The target is a cold-shock protein from the Terrabacteria group.

Target sequence: MSTGRVKWFDPEKGYGFIAQDNNGPDVFIHSSALAGRGYPSLDGDQRVSFDILQPGKGLHADNVQPL

Starting minibinder sequence: GGLPPLTEEEIEEITEETIEVMKEIIELSEEDVEELKEQLRKGYRKNADKDTFAFEVEVDGKKFVIGYEQRNNLINVLLL

Predicted structure:
């Protein structure tokens, strides 16, 4: 489990990035990872918990939840 | 403070890397690769001055989201 803040999220397109609290790389998020949350928005600066998946070189957020 | 914009040389390199990542997900003909390069170049050029961004490409009837984290040169590819 990781924590961070939403850097930006585009509710129309359903993707954005999270800035990690540990100052690691920014983590990509797509609305498909918002299971159980309702997809329309994550506000900027919203604190979140999430898991990190690395299917390639980039980091993807999974199981994103507000804190 | 903004990052320096991606140069044309960097855009070509990232486009080629993105294609290599996508080849691990789907099969691409030579025609598909050329069509995809055009879309990737446009997406990266449009966002060249941003530290994180994403855009969509479509090839062979499949849509992908391409996300890029410039500080660490990290390419994210998601098949929708």
């Amino acid at each position: 489990m990781s924590t961070g803040r939403v850097k930006w999220f585009d509710p129309e397109k359903g993707y954005g990035f999270i800035a990690q609290d540990n100052n690691g790389p920014d983590v990509f998020i797509h609305s498909s990872a918002l299971a159980g949350r309702g997809y329309p928005s994550l506000d900027g600066d919203q604190r979140v918990s999430f898991d990190i998946l690395q299917p390639g070189k980039g980091l993807h957020a999974d199981n994103v939840q507000p804190l | 403070g903004g990052l320096p914009p991606l140069t044309e040389e960097e855009i070509e390199e990232i486009t080629e890397e993105t294609i290599e990542v996508m080849k691990e997900i789907i099969e691409l003909s030579e025609e598909d690769v050329e069509e995809l390069k055009e879309q990737l170049r446009k997406g990266y050029r449009k966002n060249a001055d941003k530290d994180t961004f994403a855009f969509e490409v479509e090839v062979d009837g499949k849509k992908f989201v391409i996300g890029y984290e410039q500080r660490n040169n990290l390419i994210n590819v998601l098949l929708l």

Every statement about binding rests on assessing a predicted structure, so structures and outcomes alike are computed, not measured.

The first variant applies Ala54Val+Glu69Ala+Leu78Trp to the starting design, which serves as the template until a variant betters it. If these swaps go ahead, the template is predicted to remain by far the better binder. Val54 adds target Trp8 and Phe28 to alanine's contact with Tyr15, and Trp78 gains target His60, but Ala69 largely withdraws from target Phe17 and Asp26. Crowding at 54 or lost packing at 69 may outweigh the additions.

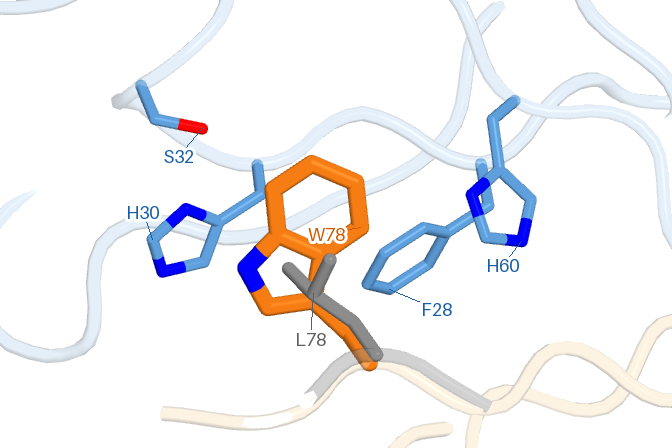
Leu78Trp beside target Phe28, His30 and His60, with the old side chain in gray, the new in orange and target residues in blue. Dashes in these pictures mark polar contacts in a single prediction; the discussion ignores those that don't recur across predictions.

Predicted affinity after Tyr68Arg+Glu69Ile is reduced. Ile69 still lies against target Phe17 and Asp26 and removes a pairing of like charges, while position 68 remains marginal to the interface. Elsewhere, binder Thr52 loses its packing with target Asp26, and binder Asn76 its hydrogen bond to target His60, which may offset any electrostatic relief.

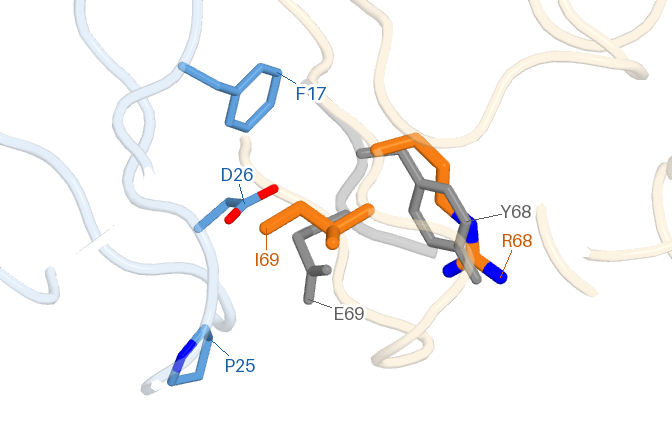
Tyr68Arg+Glu69Ile with target Phe17, Pro25 and Asp26.

The modelled effect of Thr52Trp+Asn76Ser on binding is strongly negative. In the template, Thr52 on the first strand hydrogen-bonds to target Trp8, and loop residue Asn76 to target His60 and the Leu59 backbone. The variant cannot be placed reliably, so its contacts are unknown; tryptophan may be too large for one site, or serine too short for the other.

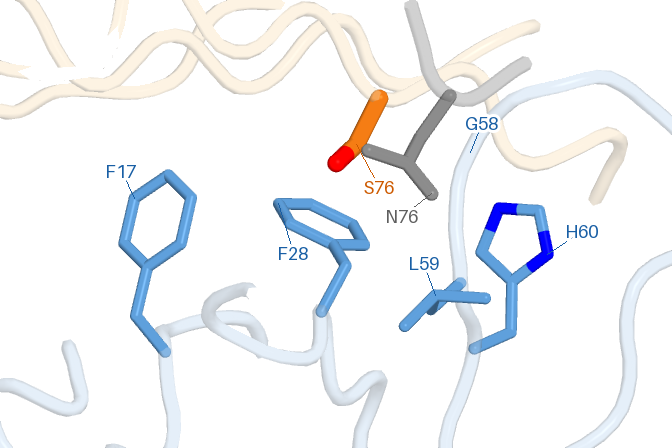
Asn76Ser with target Phe28, Gly58, Leu59 and His60.

If Thr52Trp+Glu69His is adopted, the template is expected to bind far better than the variant. Both original residues rest against target Phe17 and Asp26, and no trustworthy complex emerges once they are replaced. Two new rings plausibly overfill this shared patch.

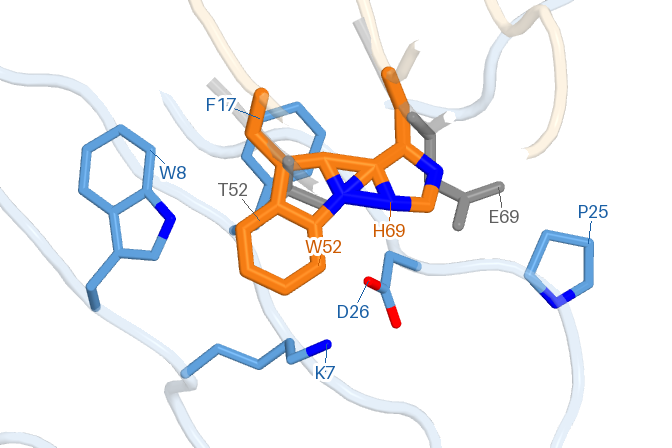
Thr52Trp+Glu69His with target Trp8, Phe17 and Asp26.

Computed affinity after Ala54Asp+Val77Phe is greatly reduced. Binder Ala54 sits against target Tyr15, whereas binder Val77 only grazes target His60. The variant's binding geometry is uncertain, but burying a carboxylate against an aromatic ring is a likely cost, and the bulk at 77 could add another.

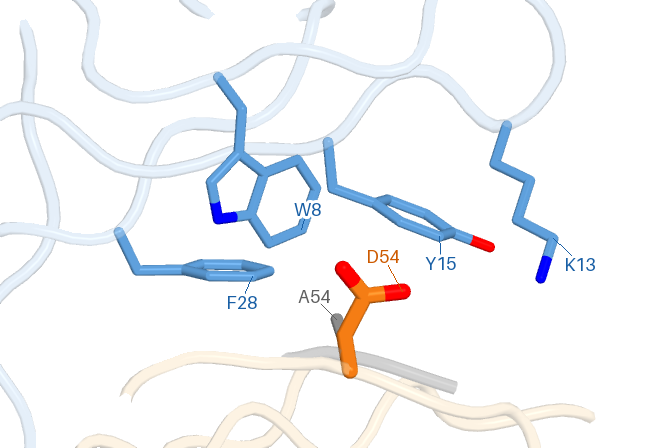
Ala54Asp with target Trp8, Lys13, Tyr15 and Phe28.

The predicted effect of Thr52Ser+Glu56Thr on binding is negative. Ser52 retains the hydrogen bond to target Trp8 and the contact with Phe17 but, lacking threonine's methyl group, no longer packs against Asp26. The shorter Thr56 scarcely reaches target Tyr15. Keeping the hydrogen bond thus seems insufficient when packing along this strand thins.

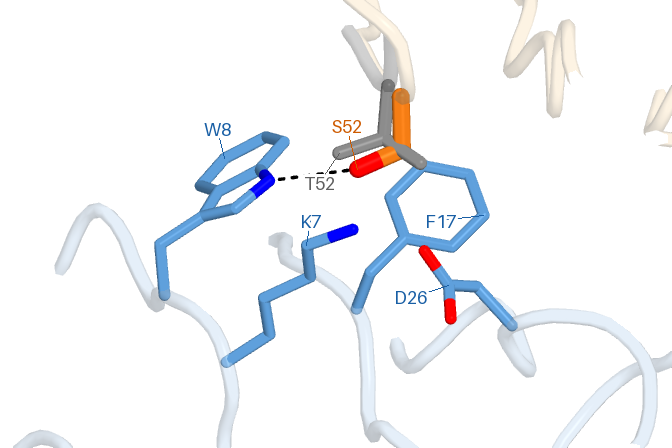
Thr52Ser with target Trp8, Phe17 and Asp26.

If Phe53Tyr+Glu56Asp+Asn76Leu goes ahead, the template is predicted to stay the better binder. Leu76 occupies the site around target Phe28 and His60 but cannot supply asparagine's side-chain hydrogen bonds. Asp56 retreats from target Tyr15, position 53 stays peripheral, and binder Leu78 loses target Phe28. A new bond from the binder's Ala54 backbone to target Tyr15 apparently does not compensate.

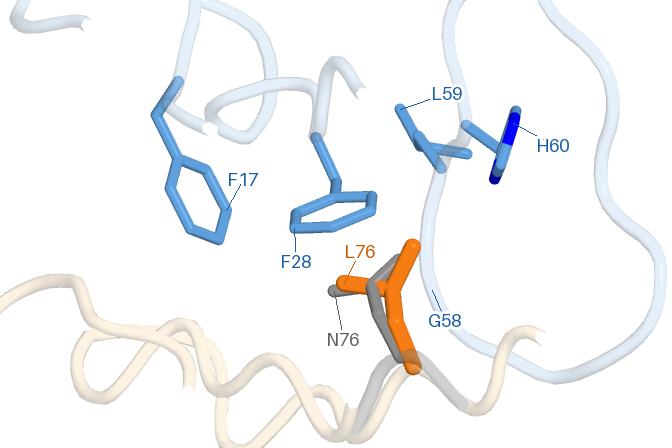
Asn76Leu with target Phe28, Gly58, Leu59 and His60.

Expected affinity after Ile75Lys+Leu78Val is reduced. Lys75 preserves the main-chain hydrogen bond to target Gly58, while Val78 on the third strand keeps target Phe28 but loses His30. Valine's shorter reach is a reasonable explanation, although the added charge at 75 is not tested separately.

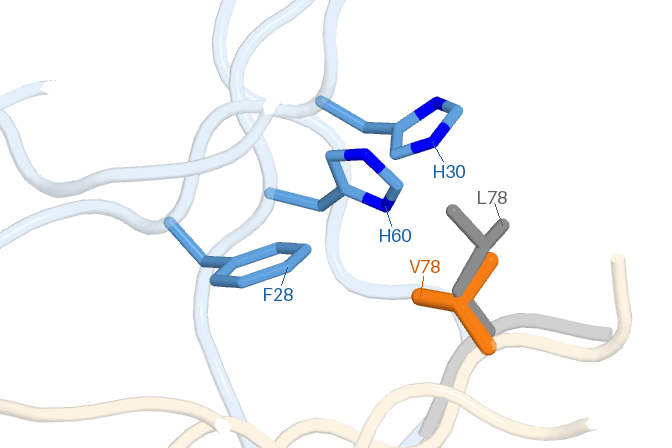
Leu78Val with target Phe28, His30 and His60.

The computed effect of Phe53Met+Ala54Leu on binding is strongly negative, and the variant finds no dependable placement. Leucine may not fit where alanine's methyl group meets target Tyr15. Binder Phe53 only brushes target Trp8 and Phe17, so any cost of replacing it might arise within the binder's own fold.

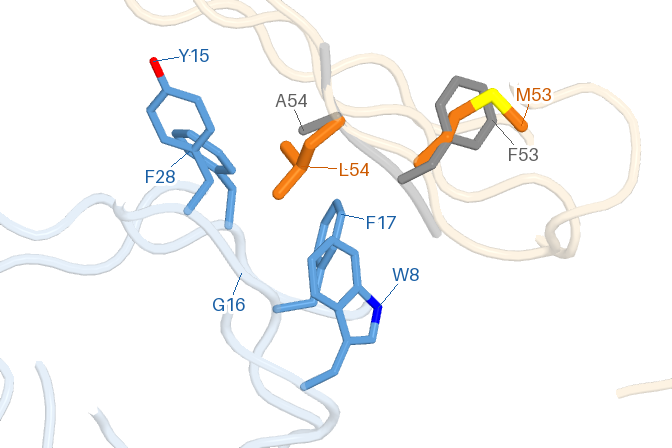
Phe53Met+Ala54Leu with target Trp8, Tyr15, Phe17 and Phe28.

If Leu78Phe+Leu80Gln is introduced, the template is predicted to be outperformed as a binder. Phe78 keeps target Phe28 and His30 and adds His60, setting a ring among aromatic side chains. Terminal Gln80 exchanges packing against target His30 for a hydrogen bond to it, and binder Glu56 gains one to target Tyr15. Either swap could be responsible, and both enter the template.

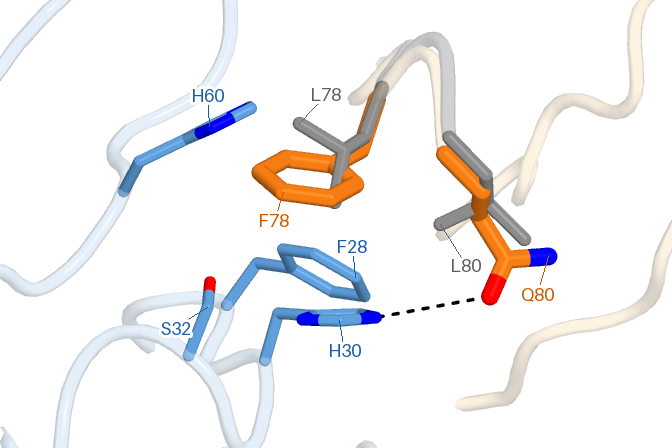
Leu78Phe+Leu80Gln with target Phe28, His30, Ser32 and His60.

Modelled affinity after Phe53Ile+Val65Met is sharply reduced. On the second strand, Val65 spans target Tyr15 and Phe28, whereas Met65 trades Phe28 for His30; Ile53 has little contact. Binder Glu56 also lets go of target Tyr15, and binder Leu74 of target Lys57, suggesting that the pair disturbs how the sheet is seated.

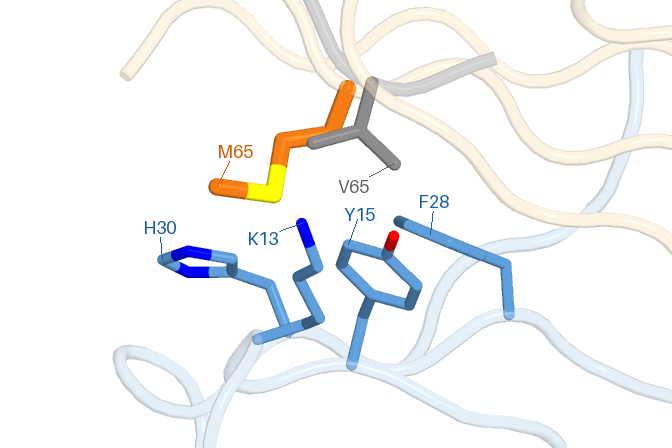
Val65Met with target Tyr15, Phe28 and His30.

The expected effect of Ala54Ile+Phe78Ile on binding is strongly negative. Ile54 reaches target Trp8 and Lys13 as well as Tyr15, while Ile78 gives up target His30. Despite some gains elsewhere, binder Glu56 loses target Tyr15 and binder Val65 loses target Phe28. The larger residue at 54 may make its contacts at its neighbours' expense.

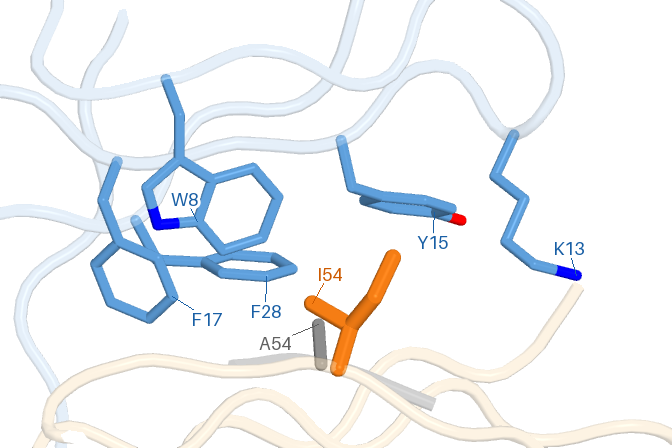
Ala54Ile with target Trp8, Lys13, Tyr15 and Phe28.

If Phe55Tyr+Val65Leu goes ahead, the template is expected to remain the stronger binder. Leu65 meets the same target residues as valine, Tyr15 and Phe28, and position 55 still only skims Tyr15. However, the hydrogen bonds from binder Glu56 to target Tyr15 and from binder Gln80 to target His30 disappear, perhaps because the extra volume shifts the surfaces.

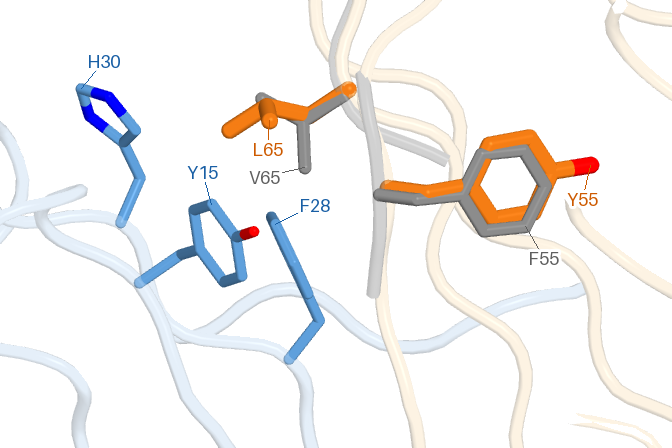
Phe55Tyr+Val65Leu with target Tyr15, Phe28 and His30.

Predicted affinity after Glu56Gly+Phe78Thr+Gln80Ala is greatly reduced. Gly56 and Ala80 make no persistent contact, and Thr78 retains only target His60, abandoning Phe28 and His30. Binder Asn76 also loses its hydrogen bonds to the target. Trimming these side chains together probably leaves too much of the aromatic surface uncovered.

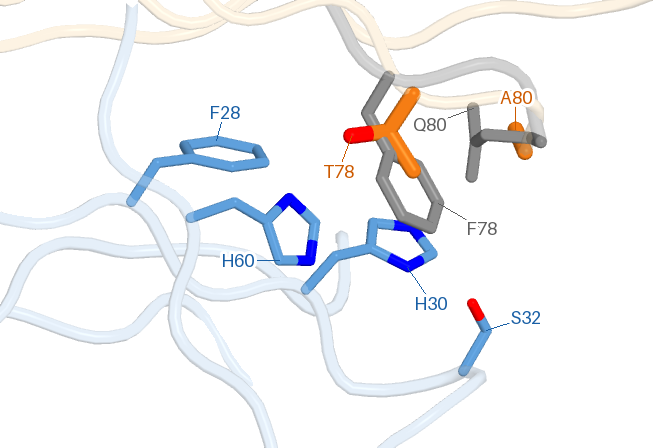
Phe78Thr+Gln80Ala with target Phe28, His30 and His60.

The modelled effect of Thr15Val+Gln70Lys on binding is positive, and both swaps join the template. Neither binder position, 15 in the first helix or 70 in a loop, steadily touches the target before or after. The salt bridge from binder Asp51 to target Lys7 is lost, so the contacts do not explain the gain.

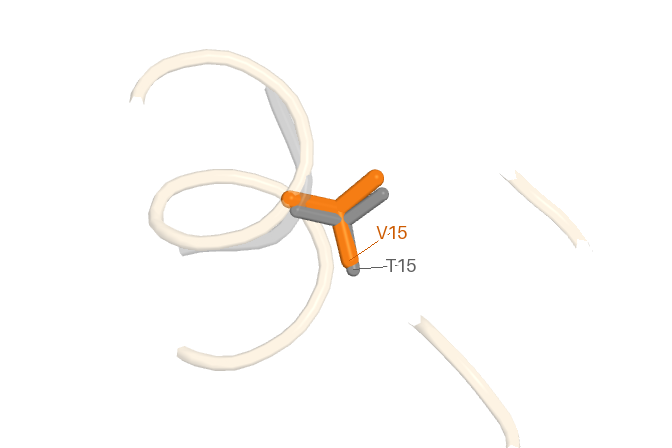
Thr15Val in the binder, with no target residue near enough to be shown.

If Thr52Lys+Phe78Gln is adopted, the template is predicted to be much the better binder. No reliable arrangement of the complex is found. Lysine removes the hydroxyl suited to bonding with target Trp8 and may bring positive charge near target Lys7, while glutamine removes the ring lying against target Phe28, His30 and His60.

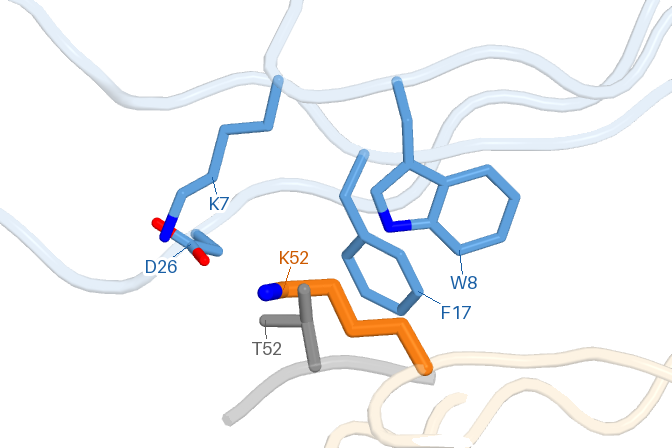
Thr52Lys with target Lys7, Trp8, Phe17 and Asp26.

Computed affinity after Gly1Ser+Pro5Lys+Asn76Pro is improved, and all three swaps pass into the template. Pro76 forgoes asparagine's hydrogen bonds but adds target Phe17 to its packing with Phe28, Gly58 and His60. Binder Glu69 and Arg71 gain hydrogen bonds to the target backbone at Asp26 and Asn23, respectively, while binder Ile75 loses its bond to target Gly58, Gln80 its bond to target His30, and Phe78 its contact with target His60. Proline's rigid, nonpolar ring may reseat the loop favourably, though positions 1 and 5, which lack steady contacts, could contribute indirectly.

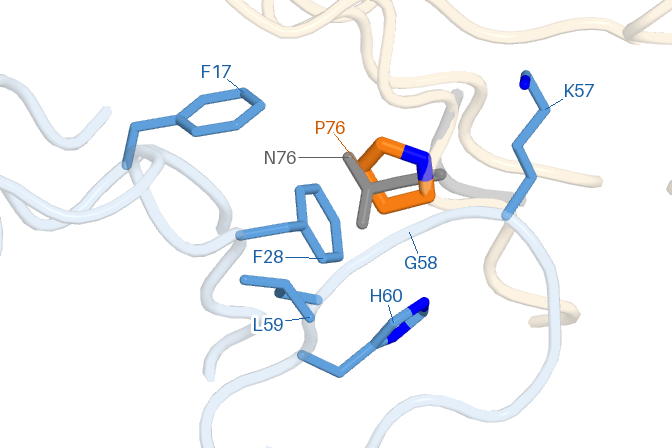
Asn76Pro with target Phe17, Phe28, Gly58 and His60.

The predicted effect of Thr52Asn+Pro76Lys on binding is strongly negative, leaving no credible bound geometry. A flexible, charged lysine seems poorly suited to proline's place against target Phe17 and Phe28, and asparagine may not reproduce threonine's compact fit beside target Trp8.

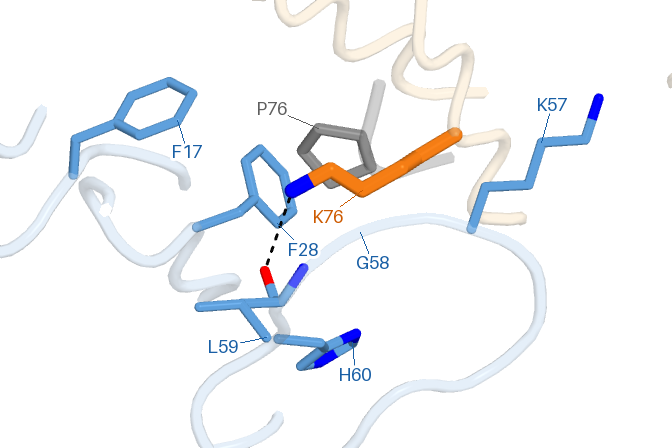
Pro76Lys with target Phe17, Phe28, Gly58 and His60.

If Phe55Leu+Tyr68Asp goes ahead, the template is expected to remain far the better binder. Neither position has much direct contact before or after, yet binder Glu56 and Glu69 lose their respective hydrogen bonds to target Tyr15 and Asp26, and binder Val21 parts from target Lys57. The original aromatic residues may support the binder's sheet from behind.

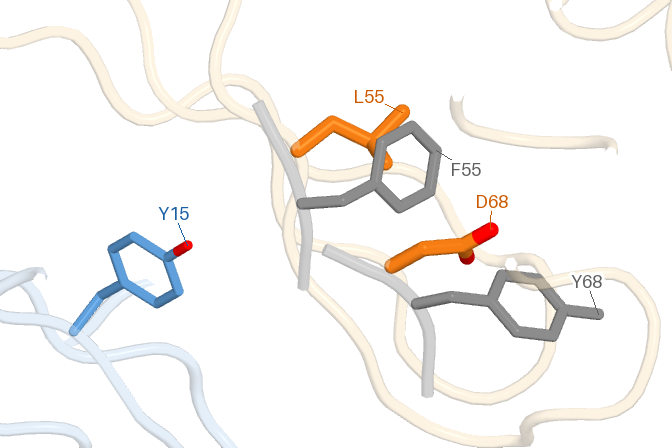
Phe55Leu+Tyr68Asp with target Tyr15.

The best design overall carries Gly1Ser+Pro5Lys+Thr15Val+Gln70Lys+Asn76Pro+Leu78Phe+Leu80Gln. It is predicted to bind far better than the starting design, and its interface is modelled with confidence.

Final sequence: SGLPKLTEEEIEEIVEETIEVMKEIIELSEEDVEELKEQLRKGYRKNADKDTFAFEVEVDGKKFVIGYEKRNNLIPVFLQ

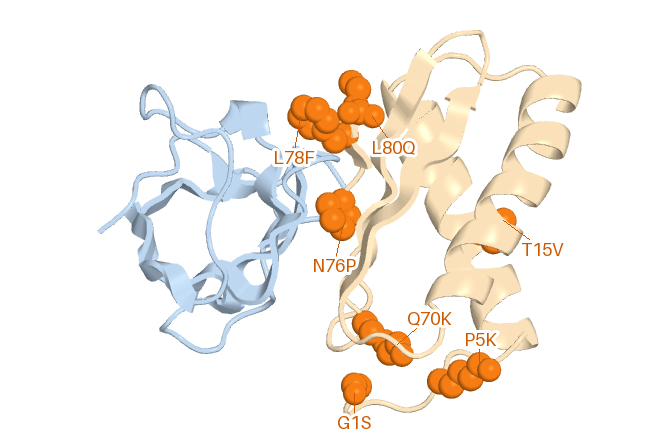
The final complex, with the target in pale blue, the binder in pale orange and side chains that differ from the start as orange spheres.

Taken together, the predictions favour a binder whose sheet fits closely over the target's aromatic surface of Trp8, Tyr15, Phe17, Phe28, His30 and His60. Because every variant combines swaps, the preferences at single positions are inferences. On the binder's first two strands, they point to threonine at 52 for bonding to target Trp8 while packing nearby, a small alanine at 54, a glutamate at 56 long enough to reach target Tyr15 and Lys13, and a compact valine at 65. Further along, they favour proline at 76 against target Phe17 and Phe28, and phenylalanine at 78 against target Phe28 and His30. Binder Glu69 and Arg71 supply hydrogen bonds to the target backbone, with Arg71 also forming a salt bridge to target Asp26 in the final design.

The predictions disfavour bulk or charge at binder positions 52 and 54, longer side chains at 65, lysine at 76, shortened side chains at 56 and 78, and replacement of the aromatic residues at 53, 55 and 68, even though these hardly meet the target. Extra contacts at one position are a poor guide when neighbouring residues lose theirs.